Changing a minibinder against a Sphingomonas FG-GAP repeat-containing protein

The binder covered an exposed strand of the target, a Sphingomonas FG-GAP repeat-containing protein, along with nearby loops and the end of the chain. This surface mixed arginines and glutamates with small nonpolar patches. All structures and outcomes here came from computation, not from experiment.

Target sequence: MLLLALTAVATPLPPSAVTFITGTLHLERYRATAADLNEDGAAEVLVYAEGPEHCGSGGCNLYVLSRAPTGWRIVTKMGVTRLPLRILPAKSHGWHDVSVHVAGGGILPGHDVRLRFDGHHYPENPTMSPAERLPSPSGRILLR

Starting binder, 63 residues: MDKEILKIYKKEYKKAKKIAEKEGFEPSPNAKIKVTPKYIKFTFVGQDENEYLILTYRVKLKR

Structure prediction before any mutation:
Amino acid sequence: MLLLALTAVATPLPPSAVTFITGTLHLERYRATAADLNEDGAAEVLVYAEGPEHCGSGGCNLYVLSRAPTGWRIVTKMGVTRLPLRILPAKSHGWHDVSVHVAGGGILPGHDVRLRFDGHHYPENPTMSPAERLPSPSGRILLR
Amino acid sequence: MDKEILKIYKKEYKKAKKIAEKEGFEPSPNAKIKVTPKYIKFTFVGQDENEYLILTYRVKLKR
Repeated sequence: MLLLALTAVATPLPPSAVTFITGTLHLERYRATAADLNEDGAAEVLVYAEGPEHCGSGGCNLYVLSRAPTGWRIVTKMGVTRLPLRILPAKSHGWHDVSVHVAGGGILPGHDVRLRFDGHHYPENPTMSPAERLPSPSGRILLR
Repeated sequence: MDKEILKIYKKEYKKAKKIAEKEGFEPSPNAKIKVTPKYIKFTFVGQDENEYLILTYRVKLKR
């Protein structure tokens, strides 16, 4: 059960993305993965920022990073997210929908939400419209 | 390596390894350090499949 998943899905983080995360976002503790969200053959980088400066009672900041001519750009900085982060099969404006968990801060029982790319960004606050509540967990885990 | 630097490295690596294992990440066998006159920049990586845990911070040096 170990061999197939490890060998088939190894996508290293680009060193330039690690430099950007440390130097521009100033993150000291984070989880990250690479995934091709817009199927253009170049992976985006998903970053879940941890630590007291980046997390509140409702969750932590999540960044979606994409390549740019000058290096990397922040497609979206989402607040108040909880893991897991999942990629969904459906696409919006050429980018896969994603999901995160929301809970705390007066939110009813915790639940997952669908986040659709709008042509420029994903929703920045998953606790509000246009995030859509999902009835159950769905999609492939990118960050657990 | 300076005895102070090695002591700091061993302490920080042990902490990072424990965090990674508790959270289900395989710790890299070594962490990276960059030594300056005032601090060590410590960078640790844990991995599980395509997910990475990165811990990077500075530890102040005594003179």

The binder's third strand paired with the target's, with backbone hydrogen bonds from Y52, I54 and T56 to target A32, Y30 and E28. Binder E23, D48 and E51 formed salt bridges with target arginines. Each mutant was compared with the template, the best design up to that point, and changed positions always refer to the binder.

1. The first change was L to R at position 53, where the third-strand leucine only grazed target Y30, R31 and E50. The mutant came out far behind in the prediction, with no reliable binding pose. Placing a positive charge beside target R31 may have been unfavorable.

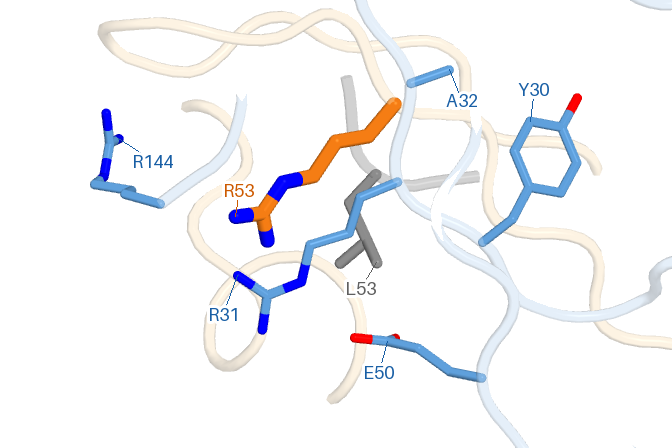
L to R at position 53, overlaid on the template's pose near target Y30, R31 and E50, with the old side chain gray, the new one orange and target residues blue. Each close-up shows one of several predicted models, with close polar atoms joined by dashes; the text counts only contacts that most of the models share.

2. E to M at position 49 was paired with L to K at position 55. Loop residue E49 had no lasting target contact, while L55 lay against target R29. The pair was predicted to destabilize the complex severely, leaving its geometry uncertain. Lysine might have repelled R29, though neither change was tested alone.

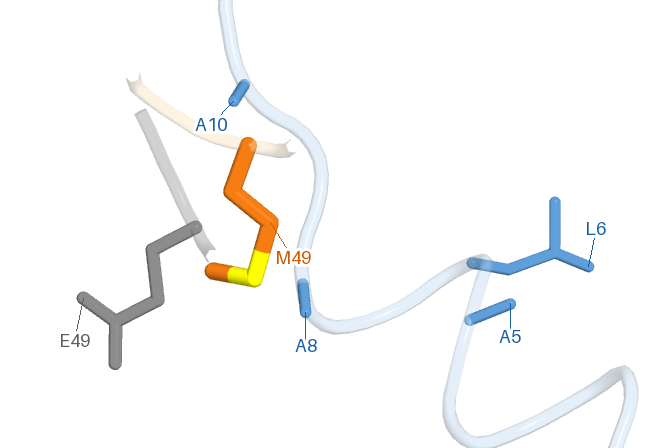
E to M at position 49, with target A5, L6, A8 and A10.

3. This mutant carried E to W at position 51 and I to K at position 54. E51 had formed salt bridges with target R31 and R144 and touched L143, and I54 had rested on target Y30. Affinity was expected to fall sharply, and no dependable pose emerged. A bulky ring and a new charge could each have disturbed the strand pairing.

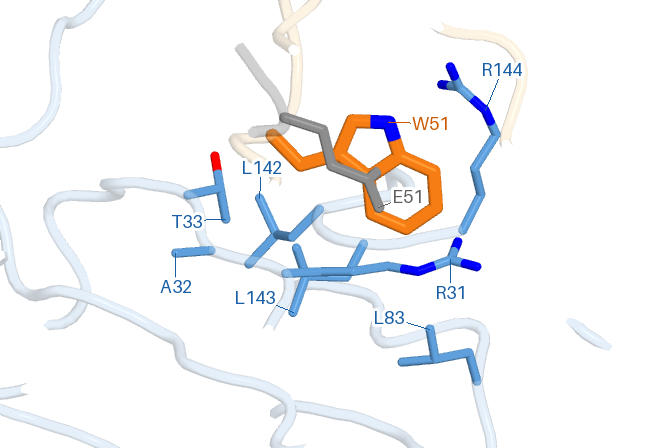
E to W at position 51, overlaid on the template's pose near target R31, L143 and R144.

4. I to V at position 54 shortened the side chain resting on target Y30. This came out behind in the prediction. Valine kept both the packing and the backbone hydrogen bond, while binder E51 lost its salt bridge to target R31. Slightly thinner packing was a possible cause, but the contacts gave no firm explanation.

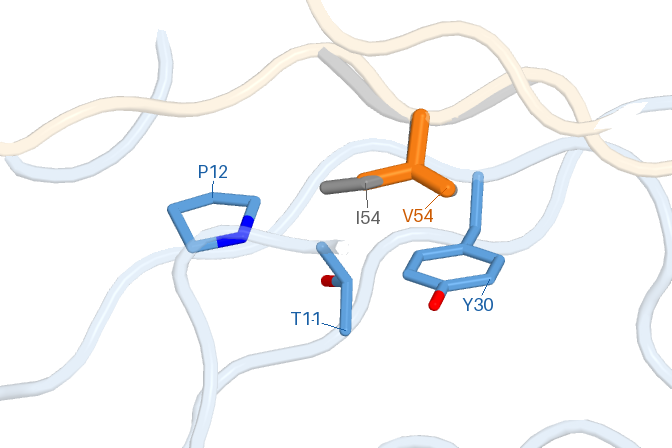
I to V at position 54 near target T11, P12 and Y30, with the old binder overlaid on the new pose.

5. Four changes came together: F to R at position 25, E to Y at 49, Y to S at 52 and L to F at 53. F25 had packed against target R31 and Y52 against target L13, whereas E49 and L53 made little contact. The prediction put the mutant far behind, without a trustworthy pose. Losing the two packed rings plausibly contributed.

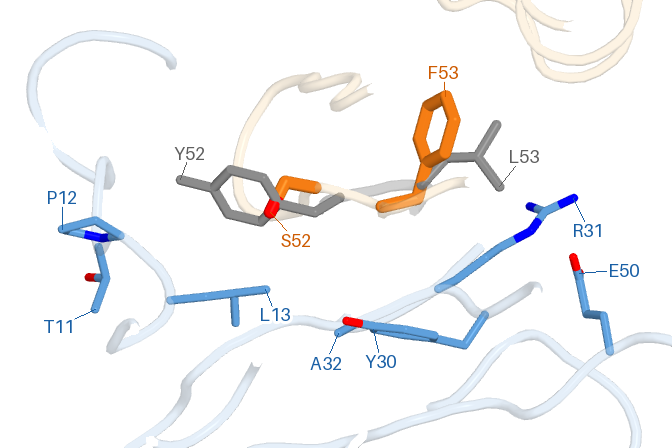
Y to S at position 52 and L to F at 53, overlaid on the template's pose near target L13, Y30 and R31.

6. Next came E to K at position 26, D to N at 48, N to K at 50 and I to V at 54. E26 had no steady partner, D48 bridged to target R144, N50 touched target A10 and T33, and I54 met target Y30. The set was expected to reduce affinity greatly, and the binder could not be placed reliably. Added positive charge may have suited the arginine-rich surface poorly.

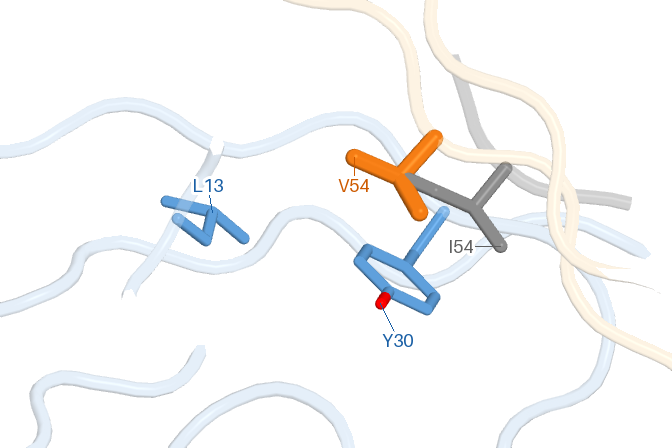
I to V at position 54, with target L13 and Y30.

7. E to G at position 51 removed the side chain that reached target R31, L143 and R144. Strong destabilization of the complex was predicted, with no clear pose. Glycine probably sacrificed packing and loosened the start of the third strand.

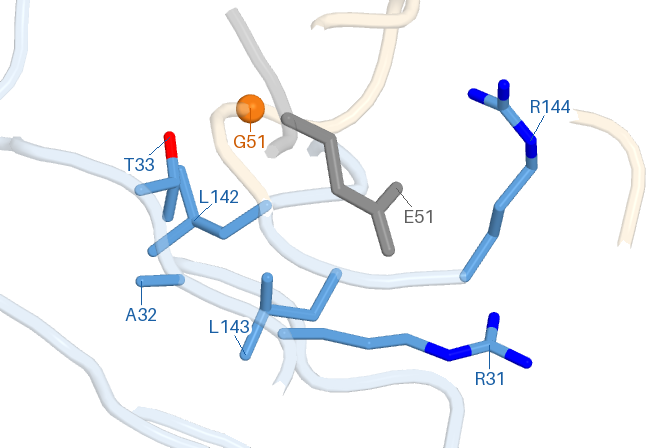
E to G at position 51, overlaid on the template's pose near target R31, L143 and R144.

8. T to V at position 56 replaced a hydroxyl with a methyl group on the residue paired with target E28. The mutant came out ahead in the prediction and became the template. Valine kept the E28 contacts and also touched target T22, while binder R58 gained a salt bridge to E28. These additions may have secured that end of the strand.

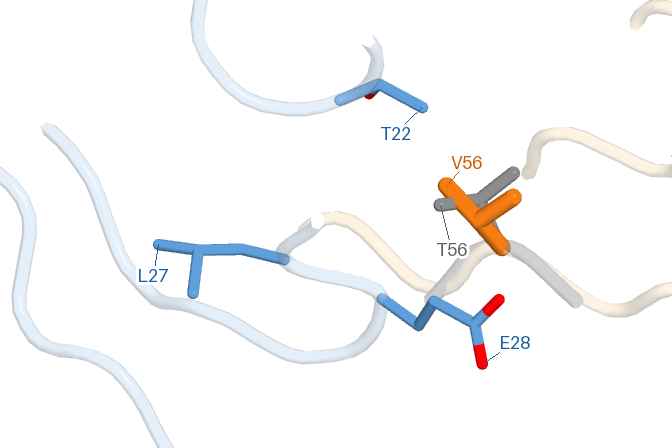
T to V at position 56, with target T22, L27 and E28.

9. The changes were K to E at position 41, N to K at 50, E to D at 51 and L to D at 53. K41 and L53 had only brushed the target, N50 contacted target A10, T11 and T33, and E51 reached target R31, L143 and R144. A large loss of affinity was predicted, and the pose was unresolved. Aspartate favors strands poorly, so two of them may have weakened the pairing.

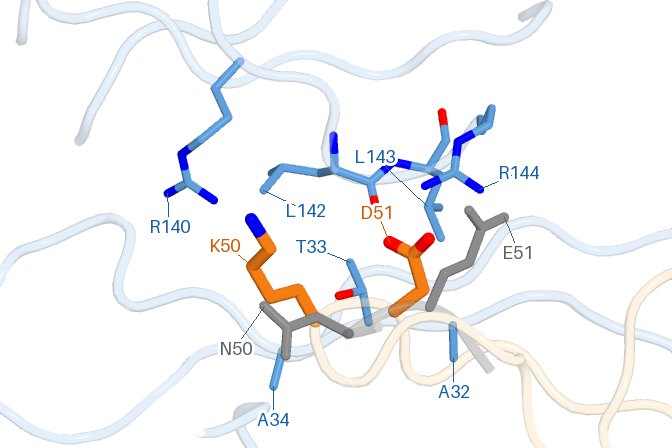
E to D at position 51 and N to K at 50, overlaid on the template's pose near target T33, L143 and R144.

10. E to Q at position 49 accompanied L to M at position 55. E49 had skimmed target A10 and R144, and L55 packed against target R29. The mutant fell far behind in the prediction and lacked a credible pose. Leucine's branched shape may have mattered, but the two effects could not be separated.

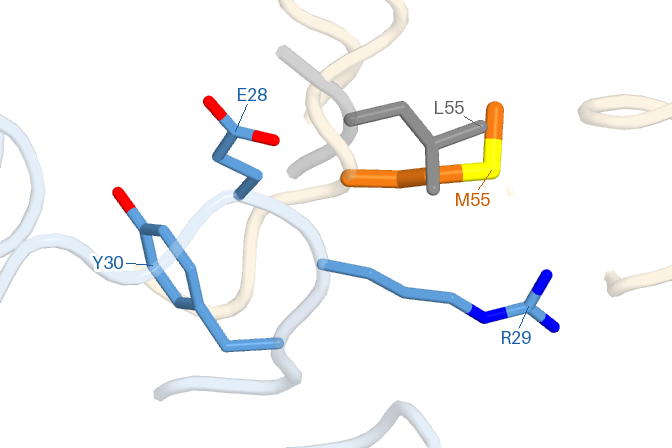
L to M at position 55, overlaid on the template's pose near target E28, R29 and Y30.

11. This mutant combined F to Y at position 25, E to Y at 51, I to V at 54 and V to M at 56. The old residues had touched target R31, the L143 region, Y30, and T22 with E28, respectively. Together the changes were predicted to destabilize the complex badly, and no convincing pose remained. With four contact points altered, no single cause stood out.

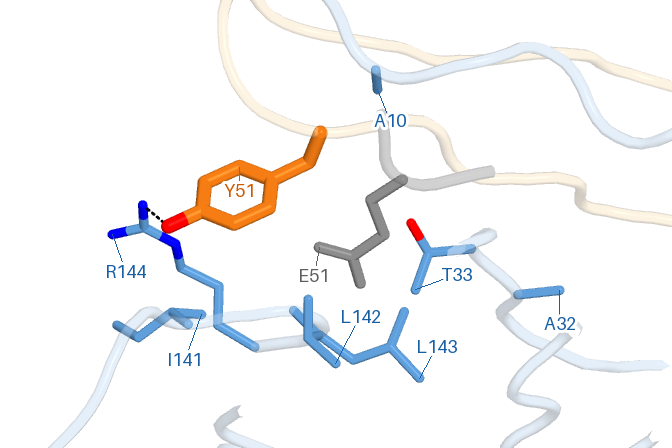
E to Y at position 51, with target T33, L143 and R144.

12. Q to L at position 47 changed a second-strand residue that only just reached target A10. The mutant was expected to reduce affinity steeply and had no settled pose. So faint a contact did not explain a loss of this size.

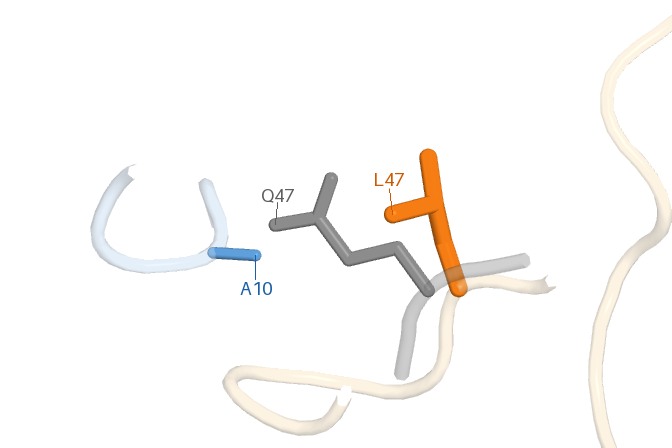
Q to L at position 47, with target A10.

13. I to R at position 19 joined F to L at 25, N to H at 50 and E to K at 51. I19 had grazed target R29, F25 lay on target R31, N50 met the target's A10 loop, and E51 bridged to R31. The result came out far behind in the prediction, with the binder's placement uncertain. New positive charges near target arginines were one plausible cause.

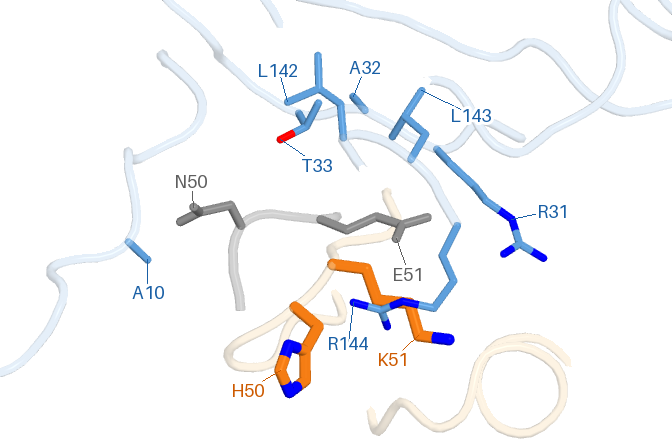
E to K at position 51 and N to H at 50, overlaid on the template's pose near target A10, R31 and R144.

14. A to F at position 16 enlarged a first-helix residue with no consistent target contact. The change was predicted to stabilize the complex and was carried forward. Phenylalanine also stayed clear of the target, and binder E51 lost its bridge to target R31. The contacts did not account for the gain, which might have come from packing within the binder.

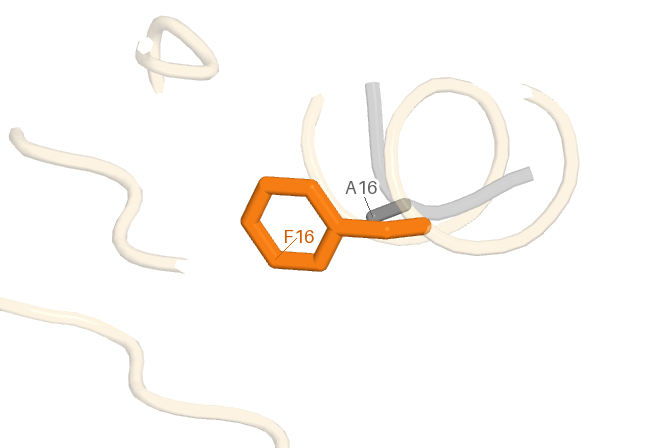
A to F at position 16, with no target residue close enough to be drawn.

15. E to M at position 51 replaced a glutamate that now packed against target L143 and R144 and held R144 by a salt bridge and a hydrogen bond. The mutant came out level in the prediction, so the template stayed. Methionine kept only the packing, and binder Y52 gained contact with target P12. A long, flexible side chain apparently mattered more here than charge.

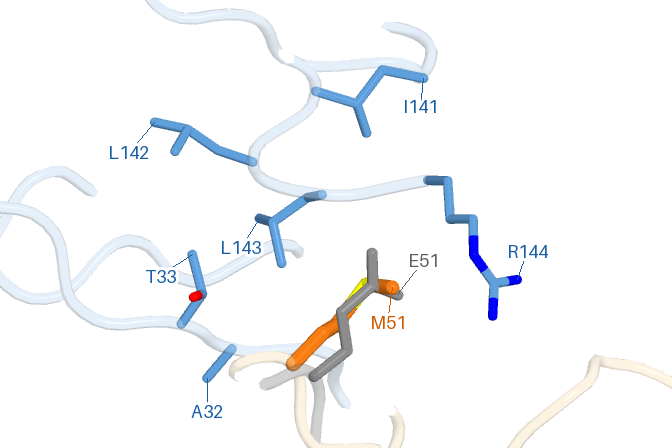
E to M at position 51, with target I141, L143 and R144.

16. I to D at position 19 was combined with E to M at 51, I to V at 54 and V to T at 56. I19 had brushed target R29, E51 held target L143 and R144, and I54 and V56 paired with target Y30 and E28. The combination was expected to enhance affinity and became the template. D19 had no steady contact, M51 and V54 kept the packing, and T56 added a hydrogen bond to the E28 backbone. Binder E23 traded its bridge with target R29 for a backbone hydrogen bond to R144, and Y52 reached target P12. No change earned individual credit, and the earlier results at positions 54 and 56 seemed to depend on context.

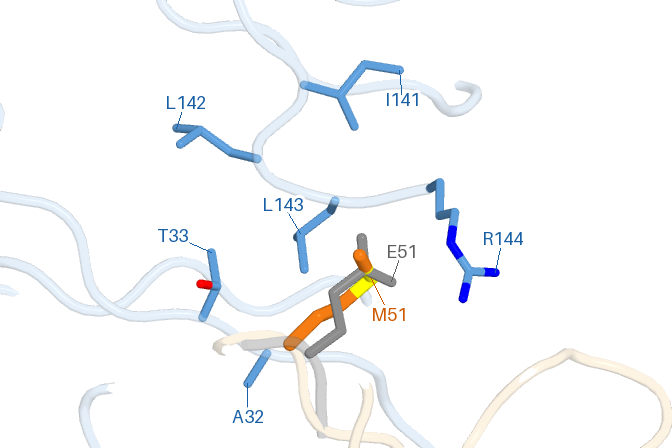
E to M at position 51, with target T33, L143 and R144.

17. G to R at position 24 came with E to K at position 49. These loop residues had lightly touched target R144 and A10, respectively. The pair came out ahead in the prediction and was kept. Despite their like charges, R24 packed against target R144 and hydrogen-bonded to it through its own backbone, while K49 had no steady partner. Binder F25 also reached R144, and binder K41 bridged to target E28. Closer enclosure of R144 may have helped, though neither change was isolated.

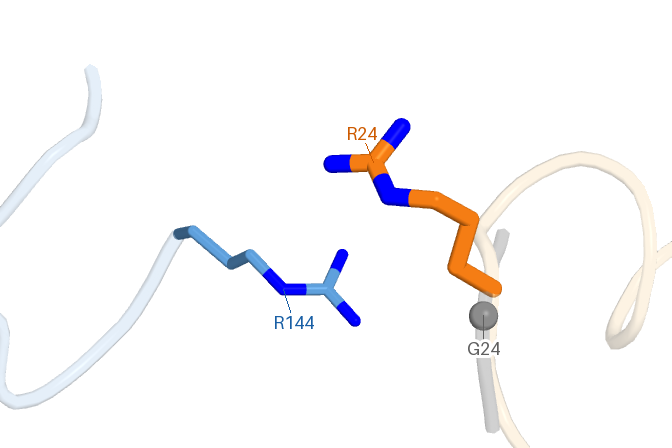
G to R at position 24, with target R144.

Mutant 17 was the best design overall, far ahead of the start in the prediction and with a confidently modelled interface. It retained F16, D19, R24, K49, M51 and V54, with position 56 back at threonine.

Final binder: MDKEILKIYKKEYKKFKKDAEKERFEPSPNAKIKVTPKYIKFTFVGQDKNMYLVLTYRVKLKR

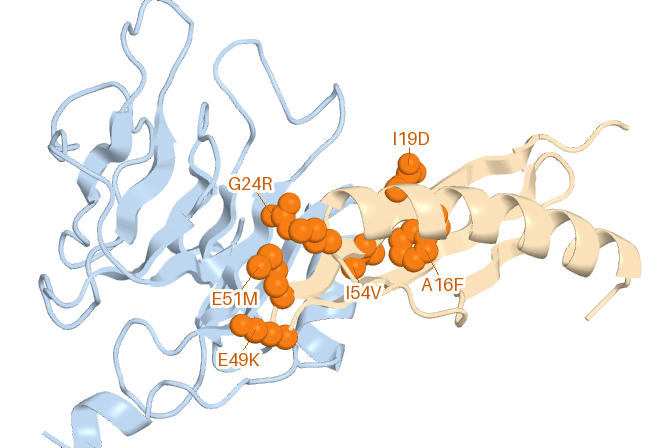
The final complex, with the target pale blue, the binder pale orange and side chains that differ from the start as orange spheres.

The predictions favored a binder strand paired with target E28 through A32. Nonpolar or aromatic side chains lined it: Y52 against target L13, L53 against R31, isoleucine or valine at 54 against Y30, and L55 against R29. Position 56 accepted the branched threonine or valine, and position 51 suited a long, flexible glutamate or methionine against target L143 and R144.

Around that strand, the favored design placed acidic E23 and D48 by target R31 and R144, basic K41 and R58 by target E28, N50 against target A10, and R24 and F25 against R144. The single changes most disfavored were arginine at 53, glycine at 51 and leucine at 47. Charged residues at 54 or 55, rings at 51 and replacements of F25 or N50 also fared poorly, though only in combinations, which made those warnings less certain.